Side-chain replacements in a minibinder against ferredoxin

The target is ferredoxin: MSVKLQPNMMQNAYDIKICEDYWAYDNESYYIAHVETVCEKYKISPQLLFETIGECFAYLDDVRCEYCGYVCPLQIPADIPYMRSKDSWCCEVCEHAVWREHNHR

The starting minibinder is: NGDEGLSEEEHHRAELRRLRAILSTLLSQATSLRALRAARRFARGAERAGLDLRPFERQIRRLRRKLLRQQ

Predicted complex (target, then binder):
Amino acid sequence: MSVKLQPNMMQNAYDIKICEDYWAYDNESYYIAHVETVCEKYKISPQLLFETIGECFAYLDDVRCEYCGYVCPLQIPADIPYMRSKDSWCCEVCEHAVWREHNHR
Amino acid sequence: NGDEGLSEEEHHRAELRRLRAILSTLLSQATSLRALRAARRFARGAERAGLDLRPFERQIRRLRRKLLRQQ
């Protein structure tokens, strides 16, 4: 399972590893336990953790809006299994456009 | 309620308590817009885990306005 990460140009390899570990959350343990595990591994505070991951754009490259092709941006790790369980995905804008076309007949 | 149901609820409440404590700390320590954005990102994950963010809304708004004035 690969989450794609677009790090900020100021982030080094250490910052990228932190982001990778944050986004590798398996969604089986409690979210708080995951956050604390990453903080302990890198000896950082939650503040520094969330500042670090906030500079890194996370998305799924293999989940695309079926109409416009945009990549699937991620807000939290729980979005990963949710979006991957779908056969297809239609973003809200395209979904509305499809609805309008069907109702015009 | 079964034993399984009570245990799950107790774990969930403990998780929410810890999430709330962390968010409170992040907000109290936020001295920049970058730090506030970090706190709000944590809050988003906490909300998906079930944390009610309504008690923090006023604090977040006030903090954002304060930090924007300092920019």
């Amino acid at each position: 399972m690969s989450v794609k990460l677009q790090p900020n140009m100021m982030q080094n390899a250490y910052d990228i590893k932190i982001c990778e570990d944050y986004w590798a959350y398996d969604n089986e343990s409690y979210y708080i336990a995951h956050v604390e595990t990453v903080c302990e591994k890198y000896k950082i505070s939650p503040q520094l953790l969330f500042e670090t991951i906030g500079e890194c754009f996370a998305y799924l490259d293999d989940v695309r809006c079926e109409y416009c092709g945009y990549v699937c941006p991620l807000q939290i790790p729980a979005d990963i299994p949710y979006m991957r369980s779908k056969d297809s995905w239609c973003c809200e804008v395209c979904e509305h456009a499809v609805w309008r076309e069907h109702n015009h007949r | 309620n079964g034993d399984e149901g009570l245990s799950e609820e107790e774990h969930h409440r403990a998780e929410l308590r810890r999430l709330r404590a962390i968010l409170s700390t992040l907000l109290s320590q936020a001295t920049s817009l970058r730090a506030l954005r970090a706190a709000r990102r944590f809050a988003r994950g906490a909300e998906r885990a079930g944390l009610d963010l309504r008690p923090f809304e006023r604090q977040i708004r006030r903090l954002r306005r304060k930090l924007l004035r300092q920019q």

All complexes here are modelled, and the binding outcomes are predictions drawn from them, not measurements.

Design 1 makes the replacement Phe42→Leu in the binder, and with it in place, predicted binding falls. Position 42 lies in the binder's second helix, where phenylalanine rests against target Phe50. Leucine still reaches that residue, but a smaller, branched side chain probably matches an aromatic ring less well than another ring does. The starting design remains the baseline.

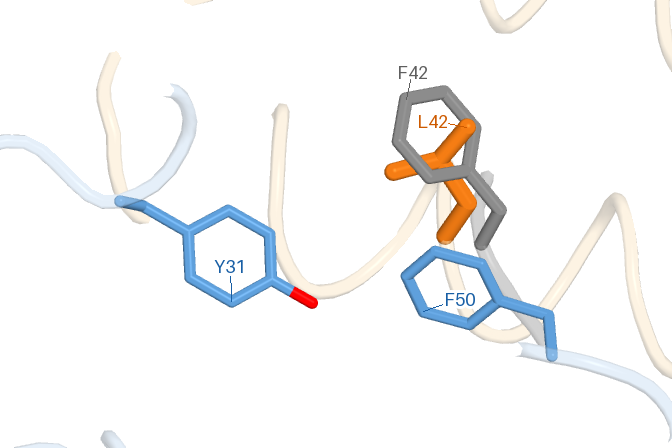
Phe42→Leu beside target Tyr31 and Phe50, with the old side chain in gray, the new one in orange and target residues in blue. Only one of the repeated predictions is pictured each time, with dashes for its possible hydrogen bonds; the text goes by what most predictions agree on, which may be fewer bonds.

Design 2 swaps in Phe42→Met, and the result is predicted to be a far weaker binder. Methionine also meets target Phe50, while binder Arg44 gains contact with target Ile76 and binder Arg34 stops resting on target Glu51. Methionine is nonpolar but flexible and has no flat face, which suggests that hydrophobicity alone is not enough here.

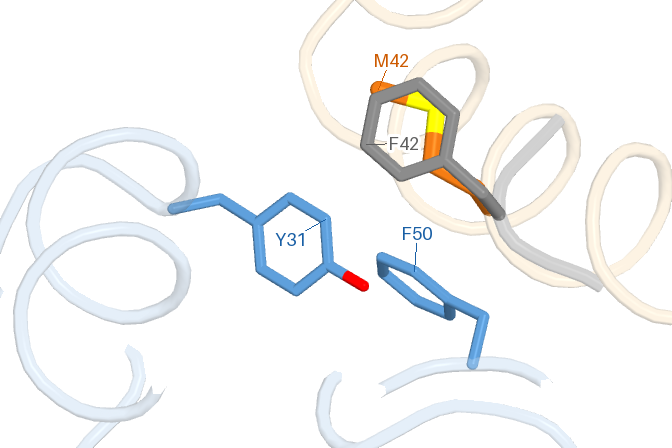
Phe42→Met with target Tyr31 and Phe50.

Design 3, Phe42→Val, is likely a large setback. The modelled complex has no reliable arrangement, so the new contacts cannot be read. Valine is short and branches next to the backbone, so it may fail to cover target Phe50 as the original ring does.

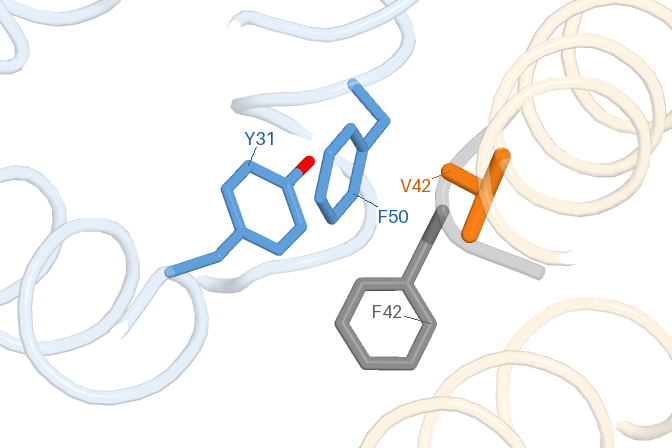
Phe42→Val with target Tyr31 and Phe50.

Design 4 is the Ala38→Phe variant, and its computed binding is severely impaired. Alanine, in the second helix, lies against target Phe50 and Glu51. Phenylalanine keeps both and extends to target Gly54. Elsewhere, binder Gln29 and Arg41 pick up target Gln47 and Gln75, respectively, while binder Leu26 and Arg34 lose their packing against target Pro46 and Glu51. The ring seems too large for this spot and may shift how the helices sit.

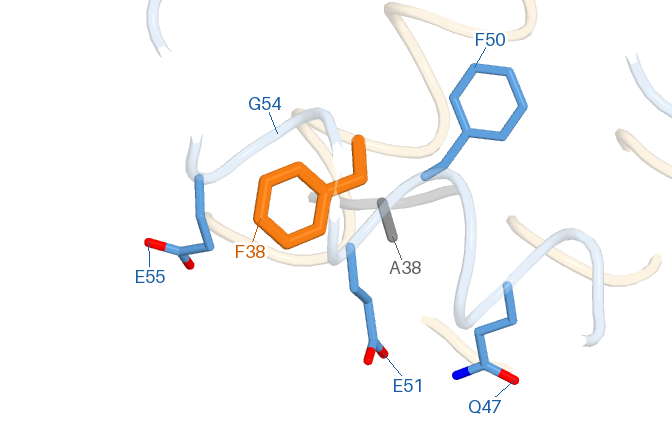
Ala38→Phe with target Gln47, Phe50, Glu51, Gly54 and Glu55.

Design 5 puts Leu26→Met in the binder and, compared with the baseline, produces tighter predicted binding. Leucine, in the first helix, touches target Pro46 and Gln47. Methionine keeps only the Gln47 contact, and a hydrogen bond appears farther away between binder Glu8 and target Tyr30. An unbranched, flexible side chain may let the helix settle more comfortably, though the local contacts do not explain the gain. Met26 is carried forward in the new baseline.

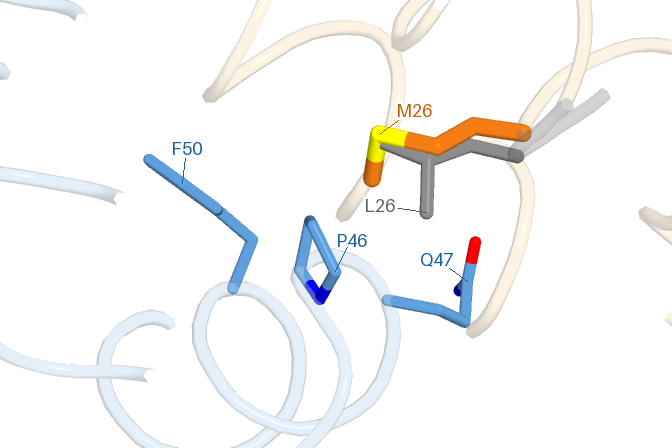
Leu26→Met with target Pro46, Gln47 and Phe50.

Design 6 tries Phe42→Val again, now alongside Met26, and its modelled grip on the target is far looser than the baseline's. Phenylalanine sits against target Phe50, whereas the valine variant once more cannot be placed with confidence. The benefit of Met26 apparently does not make up for losing the ring.

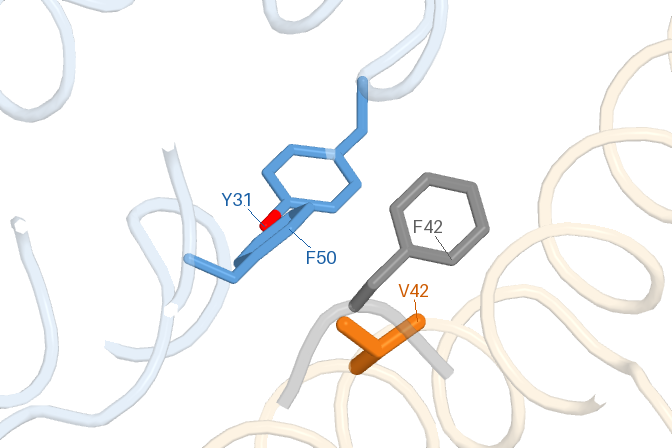
Phe42→Val in design 6, with target Tyr31 and Phe50.

Design 7 has Gly45→Met in place, and predicted binding falls sharply. Glycine, in the second helix, only grazes target Tyr31 and Ile76, while methionine presses against both and against target Phe50. Binder Ile22 gains contact with target Ile32, and binder Arg48 forms a salt bridge with target Asp79. However, binder Glu8 loses its hydrogen bond to target Tyr30, and target Gln75 loses its backbone hydrogen bond with binder Arg41 and its contact with binder Arg44. Having no side chain here probably lets the helix approach closely. Gly45 stays.

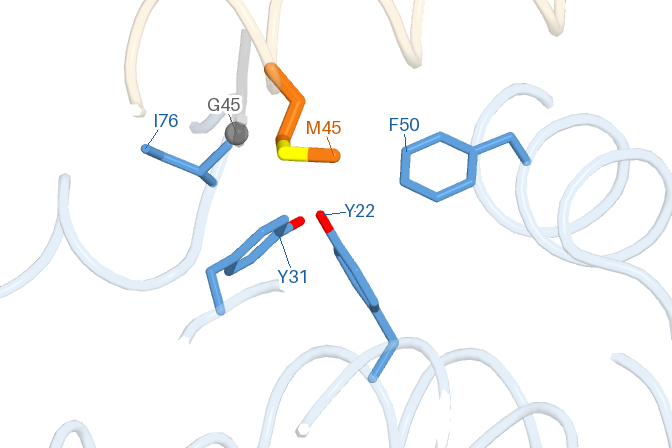
Gly45→Met with target Tyr22, Tyr31, Phe50 and Ile76.

Design 8 swaps in Leu19→Ala and ends up a stronger binder in the prediction. Both side chains contact target Ile32 from the first helix. With alanine, binder Glu15 gains a hydrogen bond to the backbone of target Ala33, binder Met26 reaches target Pro46, and binder Phe42 reaches target Ile32, which binder Arg18 no longer touches. The smaller residue, which also suits a helix well, plausibly lets its neighbours draw closer to the target. The baseline now carries Ala19 and Met26.

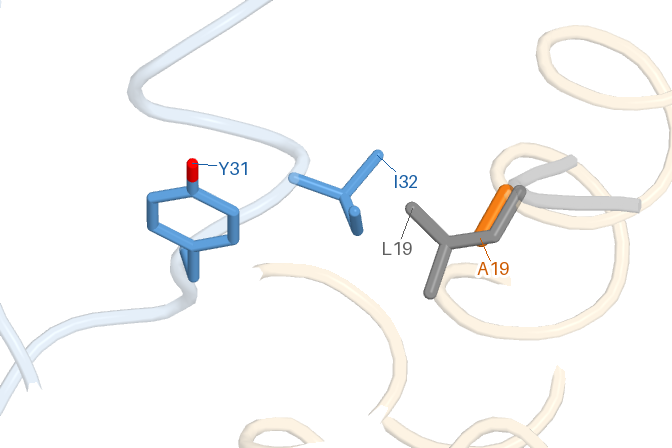
Leu19→Ala with target Tyr31 and Ile32.

Design 9, Ala46→Leu, is likely a major setback. Alanine, in the second helix, only brushes target Tyr31 and Ile32. Leucine makes firm contact with that isoleucine, and binder Arg41 comes against target Gly54. In exchange, binder Arg41 loses its hydrogen bond to the target Gln75 backbone, binder Arg44 its salt bridge with target Asp79, and binder Arg48 its contact with target Ala78. Added bulk appears to unseat this row of arginines, and Ala46 stays.

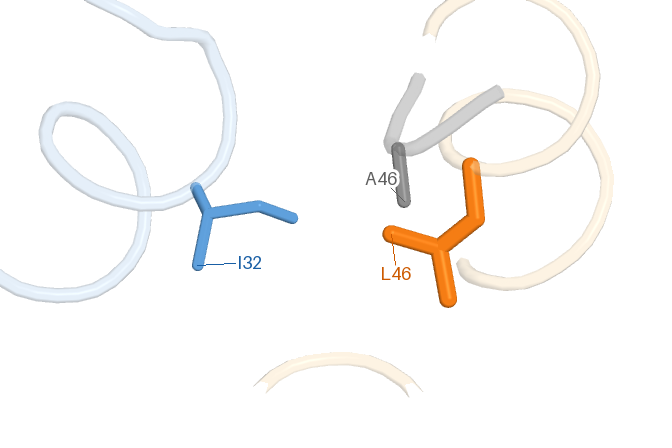
Ala46→Leu with target Ile32.

Design 10 is the Arg41→Leu variant, and its computed binding is essentially unchanged. Arginine, in the second helix, lies along target Phe50 and Ile53 and donates a hydrogen bond to the target Gln75 backbone. Leucine keeps the nonpolar contacts without that bond, and the salt bridge from binder Arg44 to target Asp79 also goes. The hydrocarbon stem of arginine may therefore supply much of its value. The baseline keeps Arg41.

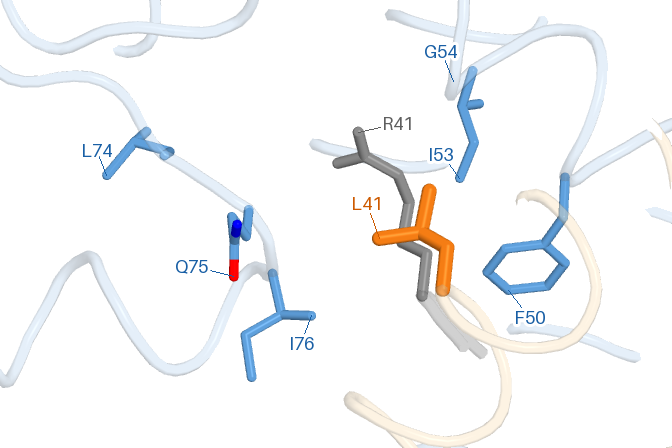
Arg41→Leu with target Phe50, Ile53, Gly54, Leu74, Gln75 and Ile76.

Design 11 puts Glu8→Pro in the binder and produces predicted binding about equivalent to the baseline's. In the current baseline, Glu8 only skims target Tyr30, and proline does the same. Binder Arg34 stops leaning on target Glu55 at no evident cost. Proline usually disrupts helices, but is probably tolerated this near the start of the first one. It is not carried forward.

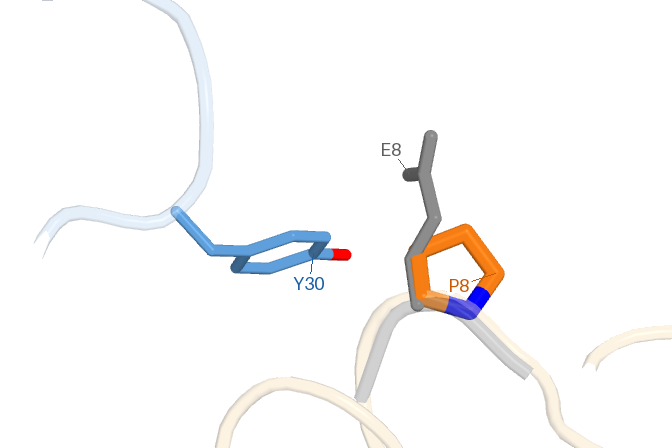
Glu8→Pro with target Tyr30.

Design 12 carries Thr25→Arg, and its modelled grip is about as tight as before. Neither side chain makes lasting contact with the target from this position in the first helix. The added length and positive charge presumably find no partner, and the baseline stands.

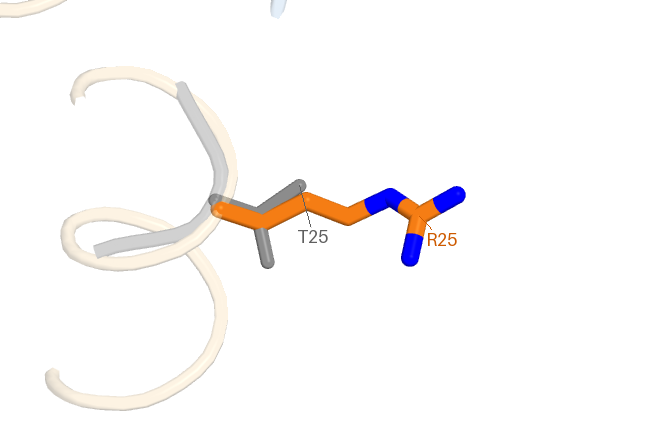
Thr25→Arg, with no target residue near enough to draw.

Design 13 has Glu8→Val in place, and predicted binding stays about level. Valine, like glutamate, makes only glancing contact with target Tyr30. Acidic, cyclic and branched side chains now give similar results here, suggesting that this position contributes little in the current baseline. Glu8 stays.

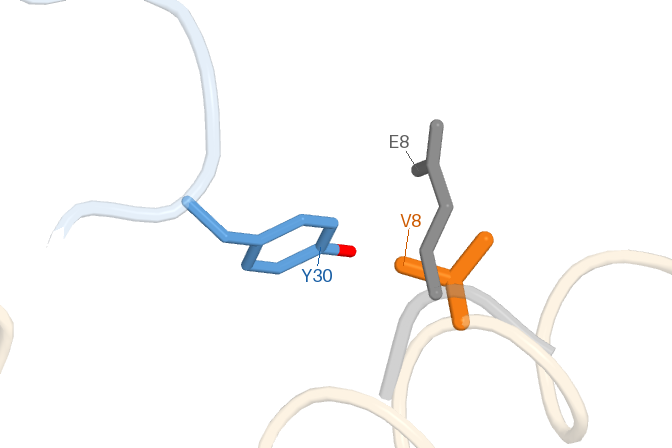
Glu8→Val with target Tyr30.

Design 14 swaps in Thr31→Asp and is expected to bind much like the baseline. This binder residue lies in the loop between the helices, and neither version engages the target steadily. Aspartate is common in loops, and its charge is probably left to the solvent. The replacement is not kept.

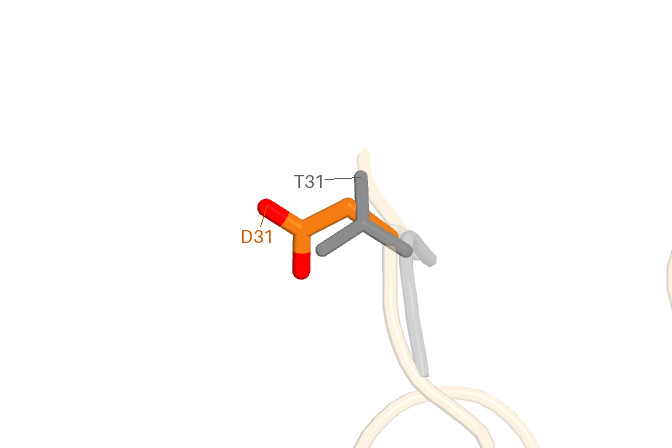
Thr31→Asp, with no target residue near enough to draw.

Design 15, Arg48→Gln, is likely a wash. Both residues reach from the second helix to target Ile76 and Ala78. Glutamine preserves those contacts without a positive charge, so the side chain's reach seems to matter more than its charge. The baseline keeps Arg48.

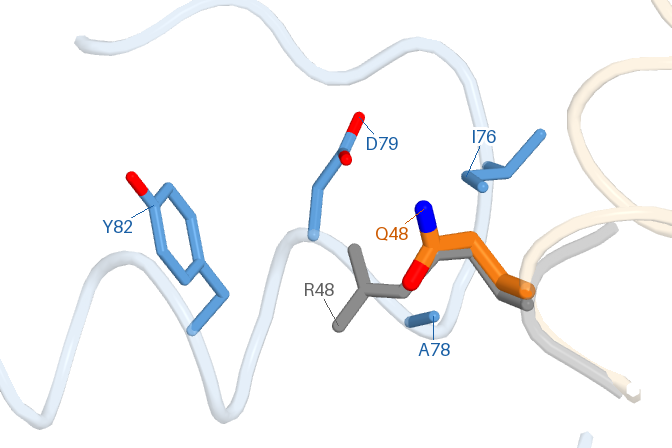
Arg48→Gln with target Ile76, Ala78, Asp79 and Tyr82.

Design 16 is the Arg41→Trp variant, and its computed binding is impaired. Tryptophan keeps target Phe50 and Ile53 and touches target Gln75, but lacks arginine's hydrogen bond to that backbone. Binder Arg37 gains a salt bridge with target Glu55 as binder Arg34 stops resting on it, and binder Arg44 loses target Ile76 and Asp79. Leucine gives up the same hydrogen bond and Asp79 salt bridge with little effect, so the bulky ring and disturbed packing are the likelier causes. Arg41 stays.

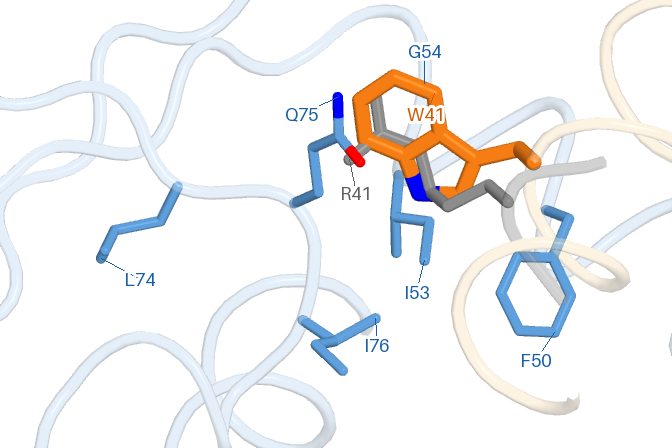
Arg41→Trp with target Phe50, Ile53, Gly54, Leu74, Gln75 and Ile76.

Design 17 puts His11→Gln in the binder and, against the baseline, produces roughly equivalent predicted binding. Histidine, in the first helix, leans on target Tyr30, and glutamine takes over that contact. Binder Glu15 gains a hydrogen bond to the target Tyr31 backbone without a clear benefit. A ring does not appear necessary here, and the baseline is unchanged.

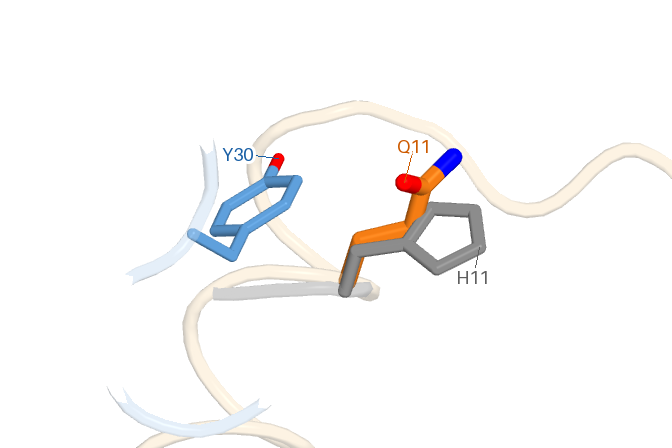
His11→Gln with target Tyr30.

Design 18 carries His11→Phe, and its modelled grip is not appreciably tighter or looser than before. Phenylalanine meets target Tyr30 as histidine does. Since polar and aromatic residues fare alike, this contact with a target loop seems undemanding about chemistry. His11 stays.

The best design overall is design 8, which combines Leu19→Ala with Leu26→Met. It is predicted to bind far better than the start, and its interface is modelled with confidence.

Its sequence is: NGDEGLSEEEHHRAELRRARAILSTMLSQATSLRALRAARRFARGAERAGLDLRPFERQIRRLRRKLLRQQ

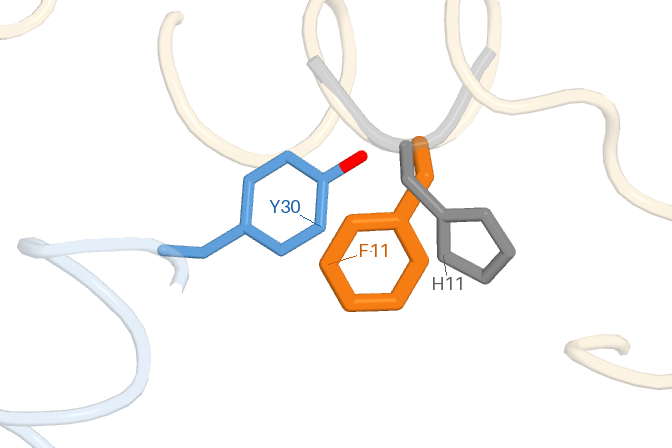
His11→Phe with target Tyr30.



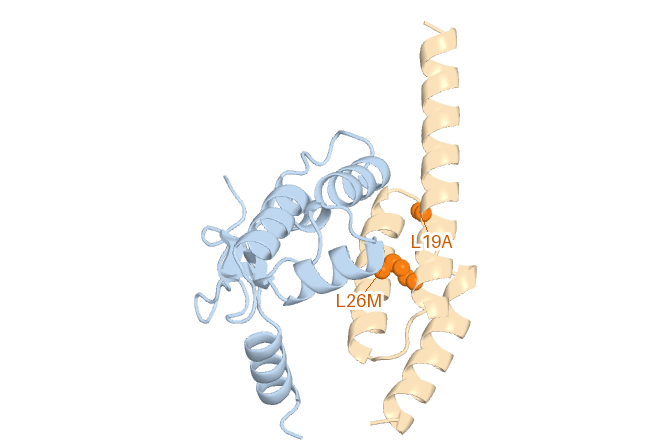
The whole final complex, with the target in pale blue, the binder in pale orange and the side chains of binder Ala19 and Met26 as orange spheres.

The predictions favor a binder whose helices lie close against the nonpolar surface around target Ile32 and Phe50. Binder position 42 is best served by phenylalanine, which touches both in the final design, and leucine, methionine and valine all fare worse there. Around it, the predictions favor small residues: alanine at binder positions 19, 38 and 46, and glycine at 45. At binder position 26, methionine is preferred to leucine beside target Pro46 and Gln47.

Polar contacts surround this core in the model. Binder Glu15 hydrogen bonds to the backbone of target Ile32 and Ala33. Salt bridges join binder Arg18 to target Glu36, binder Arg34 to target Glu51 and Glu55, and binder Arg44 to target Asp79, although no replacement tests these residues directly. Binder position 41 accepts arginine or leucine against target Phe50 and Ile53, while binder positions 8, 11, 25, 31 and 48 tolerate the replacements tried without improving.

The predictions weigh against removing the ring at binder position 42, putting tryptophan at 41, or adding bulk at 38, 45 or 46. On this target, a larger side chain can gain contacts of its own while disturbing those of its neighbours, and the predicted advantage goes to the close fit of the whole interface.